# A nanobody on the strands of a single-stranded DNA-binding protein

One tyrosine stands out on this target, a single-stranded DNA-binding protein from a Deltaproteobacteria bacterium. It sits on a beta strand and meets the starting nanobody's framework, outside the usual binding loops, the CDRs. Every structure and binding effect here is computed, judged from a predicted interface rather than measured.

Target: MNRVFMTGKVEAKPQIVYTPRGDKFMLFPLRVGEGDFLIDVECQGDPSVPYPDAAPGRSVMVSGMLIRKKLRSREIVKLKAHKIFWMEE

Starting nanobody: QVQLVESGGGSVQAGGSLRLSCAASGNIDSIYTMGWFRQAPGKEREGVAALSLVDGSAYYADSVKGRFTVSLDNAKNTVYLQMNSLKPEDTALYYCAAISSSSSIFALLKPSYAYWGQGTQVTVSA

This is the structural model for those sequences.
């Protein structure tokens, strides 16, 4: 099982982007907990559902799974979100 | 530590195609993501397309999806932007940029990019 639940703050304004196939994604850096730890969050969306416009500093809870990709000496860890809970501002 | 040189800009009529090239040199093993940005006169520089060199993911802005394709020639350390079905609104100075941090998914977020080329002009006439 690969399931995590993380809370933190939006570090930079989420971006809506599209893949070559036209799939819609929301991407943002999440600053996890009380540390200076950043993780990339990617959330594939339904193109018919609006995403919230979240400002940097917005508190969120993310459930999903961790994915590691490695090329030579470079490594990234992503949080592939299943659900994002936008907390009250 | 990383140098980026764009080429392939020019003038074309609406509906035409161009391919931009971005040759990377220097400490290229440190590059996580290559991106393309553009700036029209009087506007802010905006993200167009990005390609992760770690996992091969490509991402596009809504304004160019389905028309532009980013790709890599790893042997030449060169990233391309194939621009099809060009519109007058695509007229801009196009910049290649690179991210050298482990946070490569900040794909179209300008502050994430540490290295920039000098730009190549694309002009699309009606």

Numbering is sequential along each chain, with no antibody scheme. That tyrosine is target Tyr18. Elsewhere, CDR1 lies by target Arg74, CDR2 reaches from target Pro20 to Lys69, and CDR3 runs between target Gln15 and Asp40. Each mutant changes the binder and is compared with the baseline, the best design so far.

## CDR3 and the CDR1 tyrosine

Basically, I105F in CDR3 pushes predicted binding upward. Ile105 lies against target Asp40 and Lys78, with a backbone hydrogen bond to Asp40. Phenylalanine keeps both Asp40 interactions and leaves Lys78. Its flat ring may fit this strand surface better, though no new contact explains the gain. This mutant becomes the baseline.

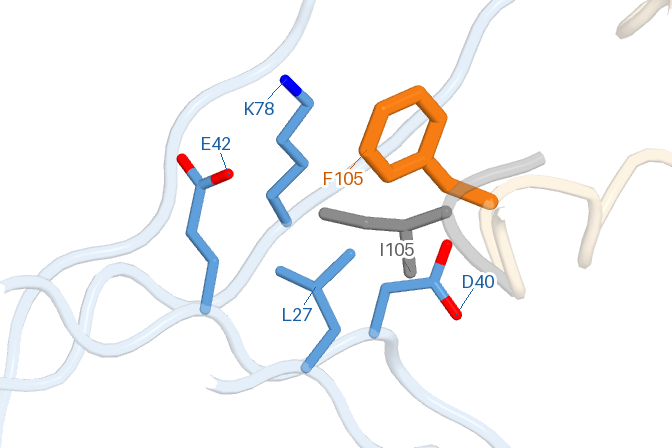
I105F near target Asp40 and Lys78, with the old side chain gray, the new one orange and target residues blue. These views use one predicted model apiece and draw its polar contacts as dashes; the text goes by what most predictions agree on, which may be fewer bonds.

Upon Y32L and L109R, the modelled complex forms far less readily. In CDR1, leucine gives up the tyrosine's hold on target Arg74 and Ile76, and binder Val54 loses target Lys70. In CDR3, Arg109 stays against target Ala12 and adds a backbone hydrogen bond to Gln15. The missing ring is the likelier cause, but the pair cannot prove it.

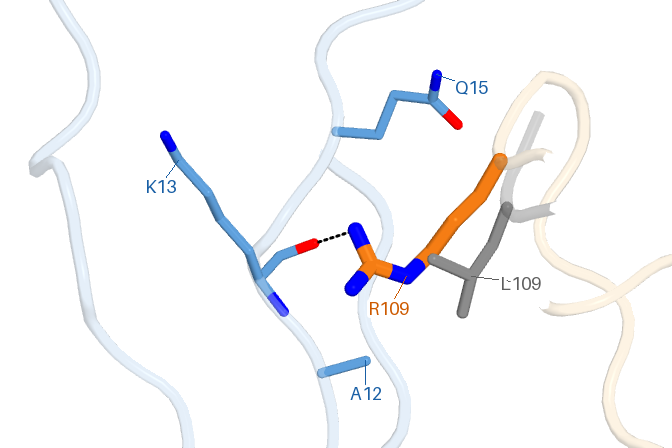
L109R beside target Ala12, Lys13 and Gln15.

For S104R in CDR3, the model expects binding to hold. Serine only grazes target Asp40 and Ile76, and arginine only grazes Leu38, Asp40 and Val77. No salt bridge appears despite the nearby acid, and the baseline keeps serine.

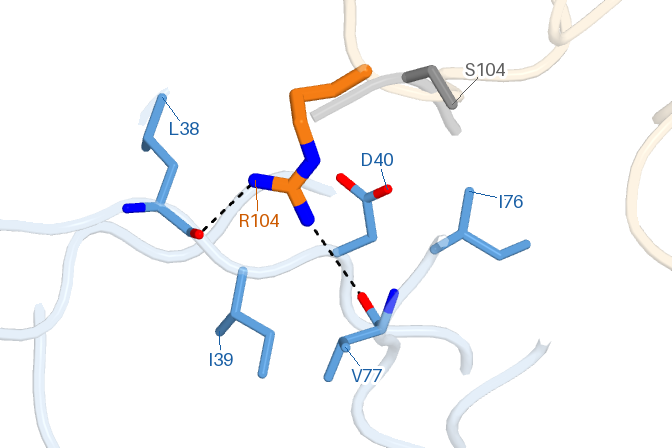
S104R near target Leu38, Asp40, Ile76 and Val77.

Y32Q with S104H likely makes a far looser binder. The model cannot place this mutant reliably. Since binder position 104 accepts arginine, suspicion falls on replacing the ring that covers target Arg74 and Ile76, although histidine may contribute.

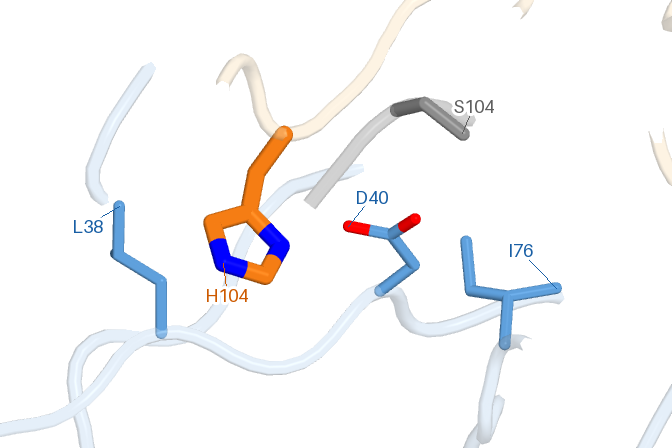
S104H near target Leu38, Asp40 and Ile76.

## CDR2 and the loops on either side

Basically, A58I and S103N together raise predicted binding. In CDR2, isoleucine rests on target Pro20 as alanine does, offering that nonpolar ring more hydrocarbon. In CDR3, Ser103 has no lasting partner, while asparagine brushes target Leu38. Either could be responsible, and both enter the baseline.

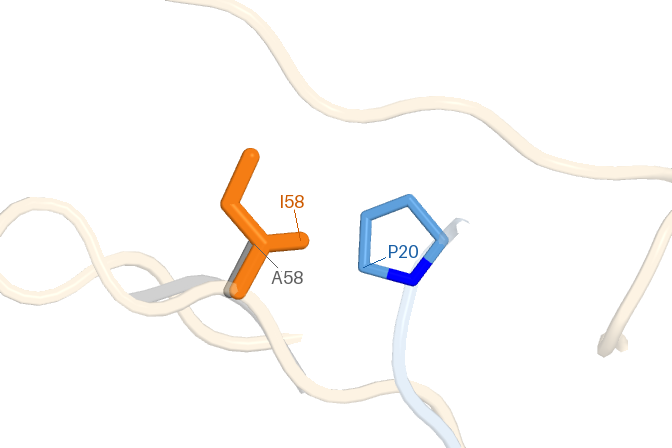
A58I against target Pro20.

Upon Y32E, the predicted complex forms much less readily. No dependable pose remains, and this time the binder's Tyr32 is the only residue changed. An acid might seem suited to target Arg74, but the result suggests that aromatic cover for Arg74 and Ile76 matters more than opposite charge.

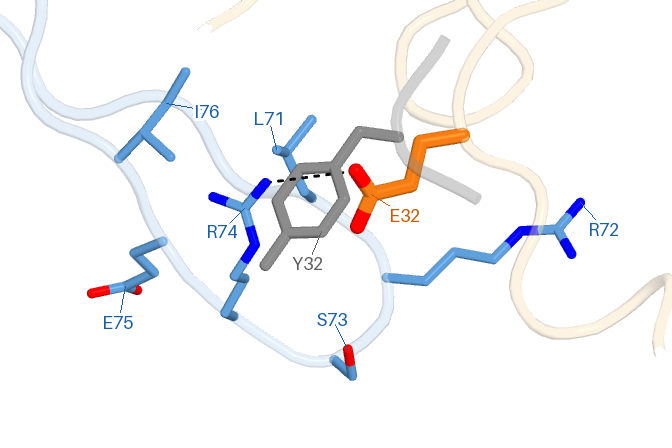
Y32E near target Arg74 and Ile76.

For L53V with L108Y, the model expects binding to fall. Binder position 53, in CDR2, remains peripheral, skimming target Leu71 and now Arg74. In CDR3, Leu108 touches target Val17 and bonds through its backbone to Gln15; tyrosine instead leans on Ala12 and Gln15.

The pose shifts. Binder Ile58 trades target Pro20 for a backbone bond with Tyr18, and binder Tyr60 gains side-on contact with that tyrosine. Binder Tyr59 leaves target Val17 and Thr19 for Gln15. The bulkier ring at 108 may drive this slide, but it is not tested alone.

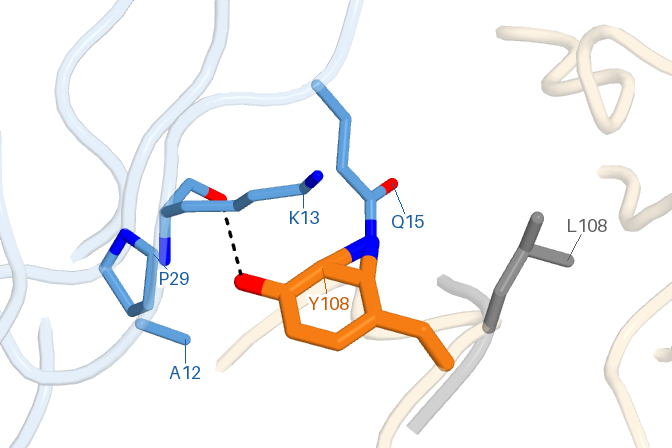
L108Y near target Ala12, Gln15 and Pro29, with the old binder laid onto the new pose.

I28E with Y59F likely loosens binding greatly. The mutant has no trustworthy placement. Ile28 in CDR1 makes only glancing contact with target Arg74, whereas Tyr59 in CDR2 covers target Val17, Thr19, Phe25 and Leu27 and hydrogen-bonds to Glu42. Phenylalanine lacks the hydroxyl for that bond, a plausible cost, though the new glutamate may share the blame.

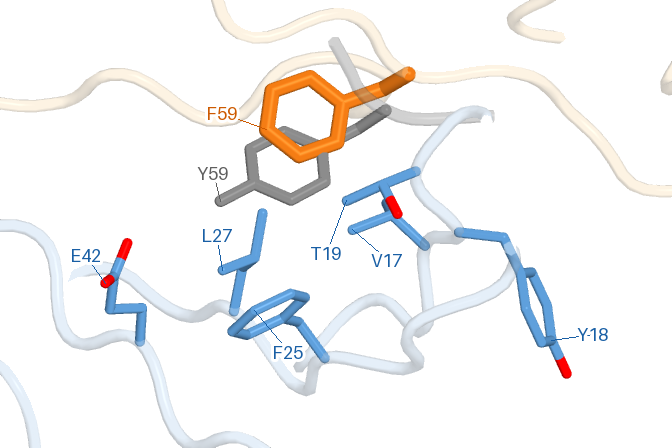
Y59F among target Val17, Thr19, Phe25, Leu27 and Glu42.

Basically, L109I pushes predicted binding downward. In this baseline, Leu109 touches target Ala12 and Pro29 and makes a backbone hydrogen bond to Gln15. Isoleucine merely rests against Gln15. Branching next to the backbone may hinder that bond, which the unbranched arginine does make.

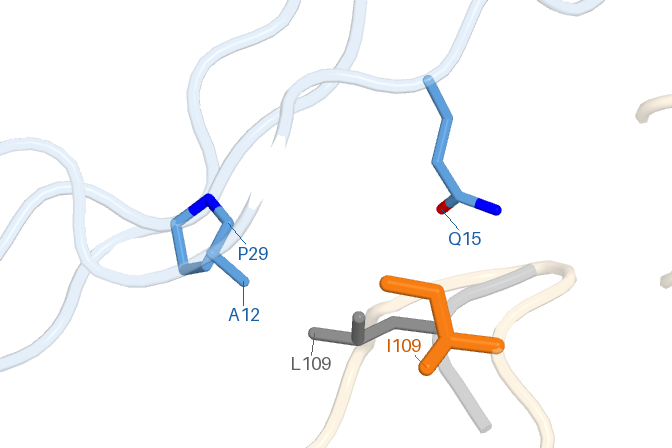
L109I beside target Ala12, Gln15 and Pro29.

Upon D29W and V54Y, the computed complex forms far less readily. Its pose is uncertain. In the baseline, CDR1's Asp29 has a backbone hydrogen bond to target Arg74, and CDR2's Val54 nestles against target Lys69, Lys70 and Ile76. Either large ring could crowd this end of the site.

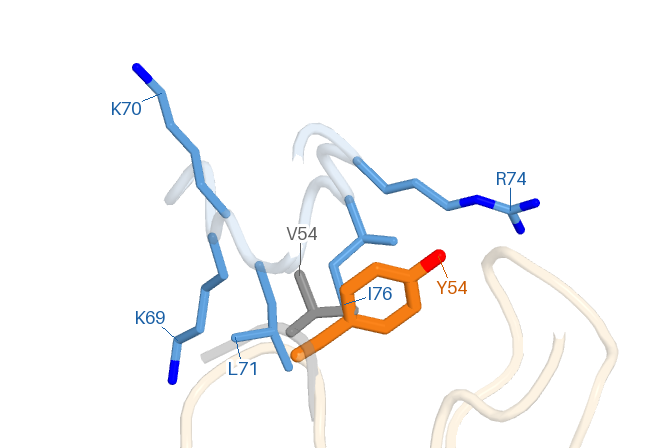
V54Y near target Lys69, Lys70 and Ile76.

## Loop backbones and the strand surface

For F105P, the model expects binding to fall steeply. It finds no convincing arrangement for the complex. Proline removes the ring lying on target Asp40, restricts the backbone and has no amide hydrogen to donate. Any of these could unsettle CDR3 here.

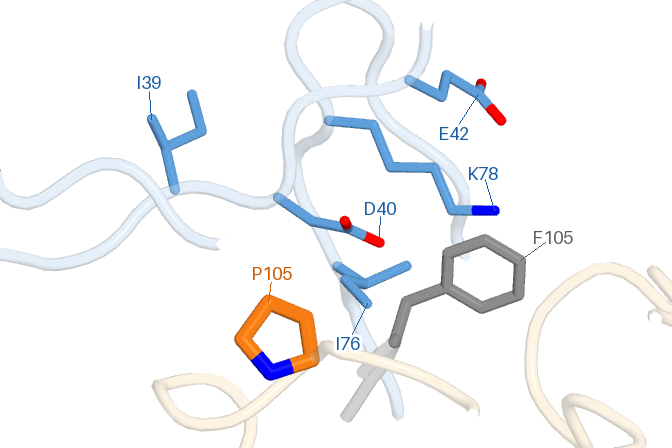
F105P near target Asp40, Glu42 and Lys78.

I31D likely makes the binder much looser. Ile31 in CDR1 makes a backbone hydrogen bond to target Arg74; aspartate instead forms a salt bridge with it and a hydrogen bond to Ser73. Binder Phe105 and Leu109 also gain contacts with target Gln15. However, binder Asp29 loses its backbone bond to Arg74, and binder Tyr32 leaves Arg74 and Ile76. The new charge pair apparently comes at the expense of the loop's fit.

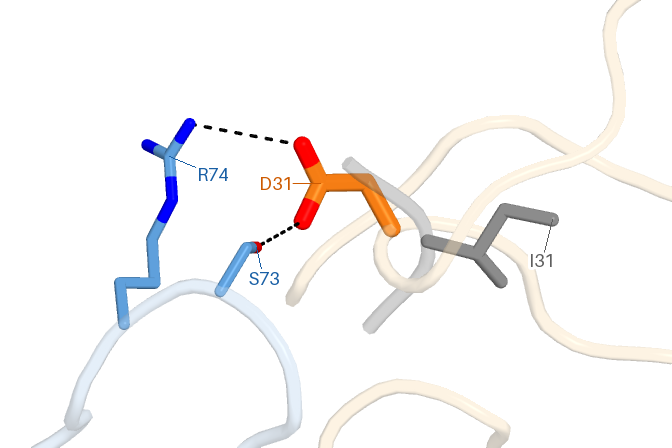
I31D beside target Ser73 and Arg74.

Basically, Y59L sends predicted binding sharply downward. Leucine retains target Val17 but loses Thr19, Phe25, Leu27 and the Glu42 hydrogen bond. The effects spread: binder Ile31, Asp55 and Tyr60 lose contacts with target Arg74, Lys69 and Thr19, respectively, while binder Val54 picks up target Leu71. This patch seems to need the tyrosine's reach and polar tip.

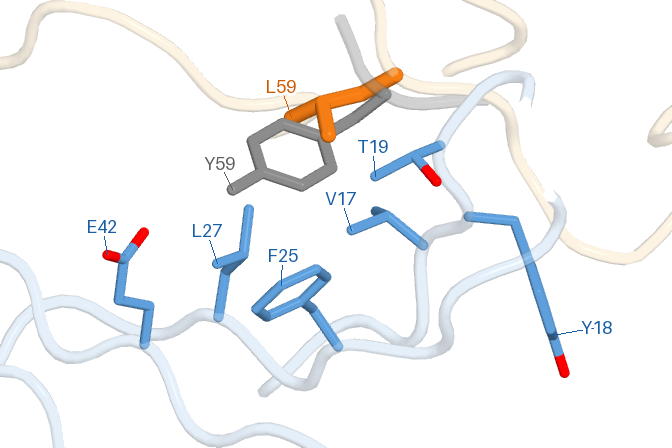
Y59L among target Val17, Thr19, Phe25, Leu27 and Glu42.

Upon S104E and L108Q, the modelled complex forms much less readily. No reliable pose emerges. Glutamate replaces a serine close to target Asp40, risking repulsion, and glutamine puts a polar group where leucine meets target Val17. Their effects cannot be separated.

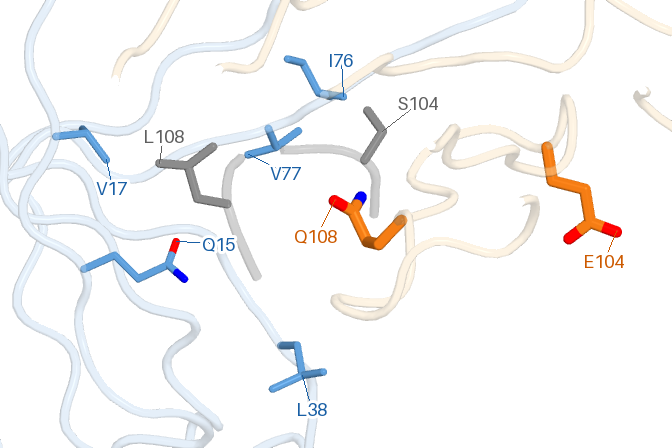
L108Q and S104E near target Gln15, Val17, Leu38 and Ile76, laid onto the earlier design's pose.

## Around target Ile76 and across to Pro29

For Y32W with V54I, the model expects a large fall in binding. Tryptophan preserves the tyrosine's contacts with target Arg74 and Ile76. Isoleucine keeps the valine's contacts with target Lys69 and Ile76 but drops Lys70. So small a change in contacts does little to explain the loss.

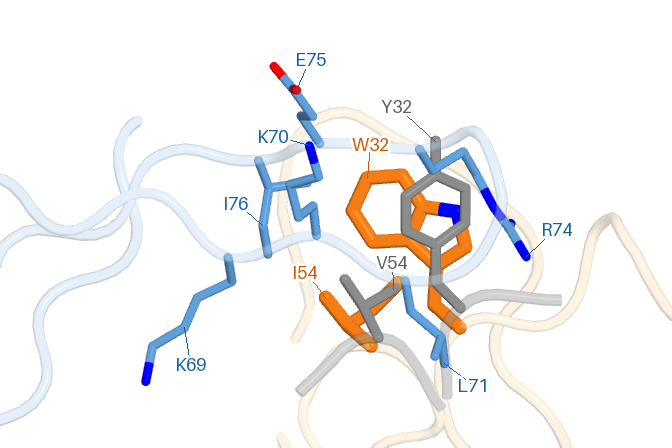
V54I and Y32W around target Lys69, Lys70, Arg74 and Ile76.

V54I alone likely makes a far looser binder. Isoleucine now touches target Leu71 in place of Lys69, Lys70 and Ile76. Even one extra carbon appears too much for this niche. This mutation could account for the preceding result, leaving the effect of tryptophan unresolved.

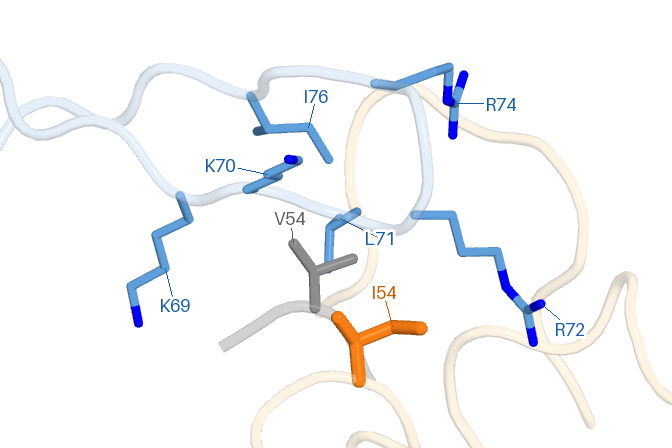
V54I near target Lys69, Lys70, Leu71 and Ile76.

Basically, Y32F with F105L pushes predicted binding far downward. Phe32 keeps target Arg74 but loses Ile76, and binder Val54 loses target Lys70. Leu105 makes a backbone hydrogen bond to target Asp40, but rests against Ile76 where phenylalanine rests against Asp40. Both substitutions are conservative, and either could be costly.

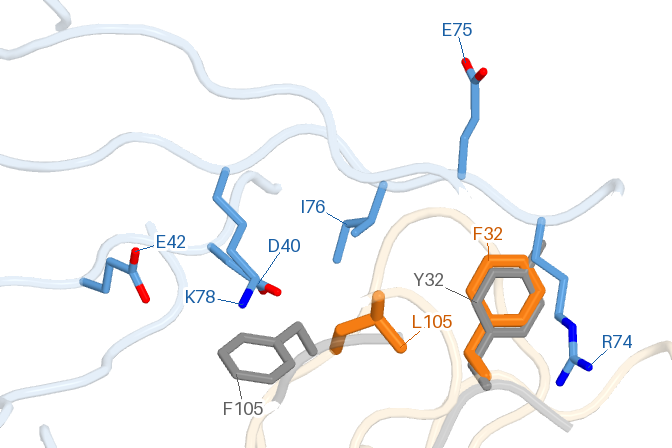
F105L and Y32F near target Asp40, Arg74 and Ile76.

Upon S52L and F106P, the predicted complex forms more readily. In CDR2, Ser52 skims target Ile76, and leucine just reaches Lys78. In CDR3, Phe106 touches only target Pro29, while proline fits against Leu27, Phe28 and Pro29. A compact, rigid ring may suit this nonpolar stretch, although leucine's share is unknown. Both mutations join the baseline.

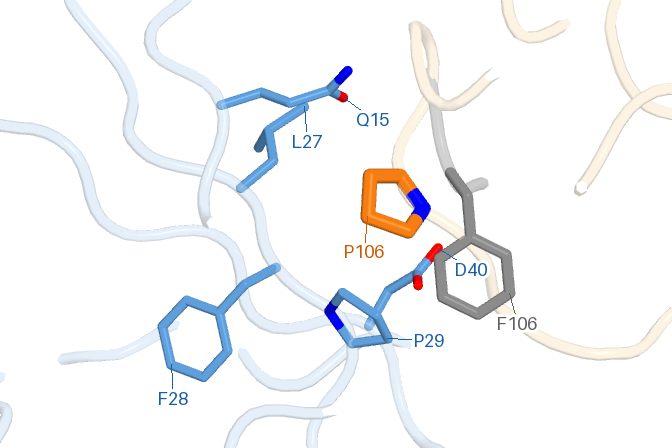
F106P against target Leu27, Phe28 and Pro29.

For D55Q with S104N, the model expects binding to drop greatly. The binder's position becomes uncertain. Asp55 in CDR2 lies against target Lys69 and Ile76 and forms a salt bridge with Lys78, which neutral glutamine cannot replace. That is a reasonable explanation, but Ser104 now sits against target Asp40, so asparagine may matter too.

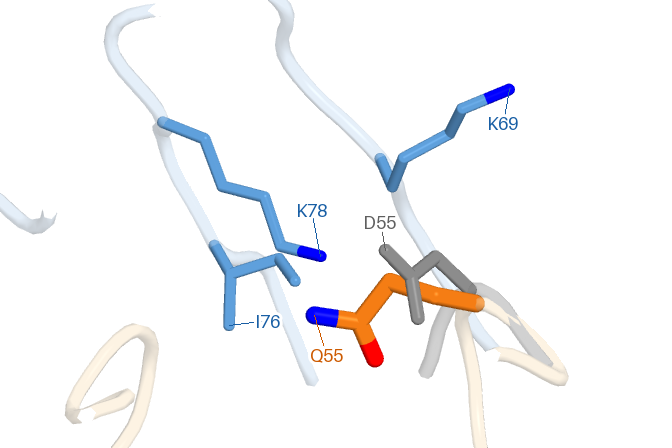
D55Q near target Lys69, Ile76 and Lys78, laid onto the earlier design's pose.

## The whole interface

The best design carries S52L, A58I, S103N, I105F and F106P. It is predicted to bind far better than the start, with moderate confidence in its interface.

Final nanobody: QVQLVESGGGSVQAGGSLRLSCAASGNIDSIYTMGWFRQAPGKEREGVAALLLVDGSIYYADSVKGRFTVSLDNAKNTVYLQMNSLKPEDTALYYCAAISSSNSFPALLKPSYAYWGQGTQVTVSA

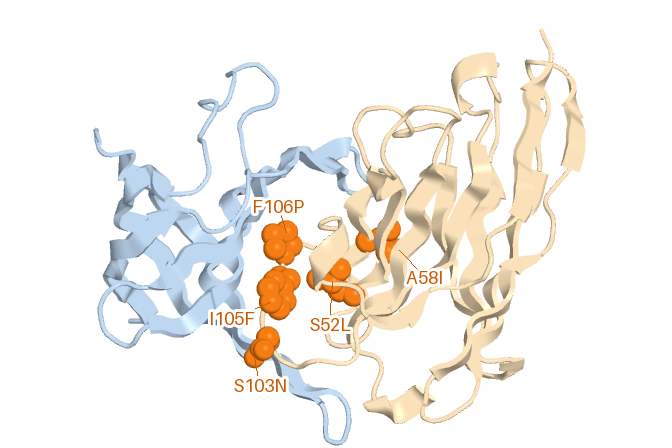
The final complex, with the target pale blue, the binder pale orange and side chains that differ from the start as orange spheres.

The predictions favor tyrosine at binder position 59, covering the target's Val17 patch and bonding to Glu42, and tyrosine at 32, over target Arg74 and Ile76. They favor a small valine at 54 beside target Lys69 and Lys70 and, less certainly, an acid at 55 facing target Lys78. Binder Ile31 preserves CDR1's backbone bonds to target Arg74, while framework Tyr60, Asp62 and Lys65 stay against target Tyr18.

In CDR3, the predictions favor phenylalanine at 105 by target Leu38 and Asp40, and leucines at 108 and 109 with backbone bonds to target Gln15. Nonpolar Ile58 and Pro106 also seem well placed, though each is supported only together with its partner mutation. They argue against acids at binder positions 31 and 32, extra bulk at 54, leucine at 59, proline at 105 and branching near the backbone at 109.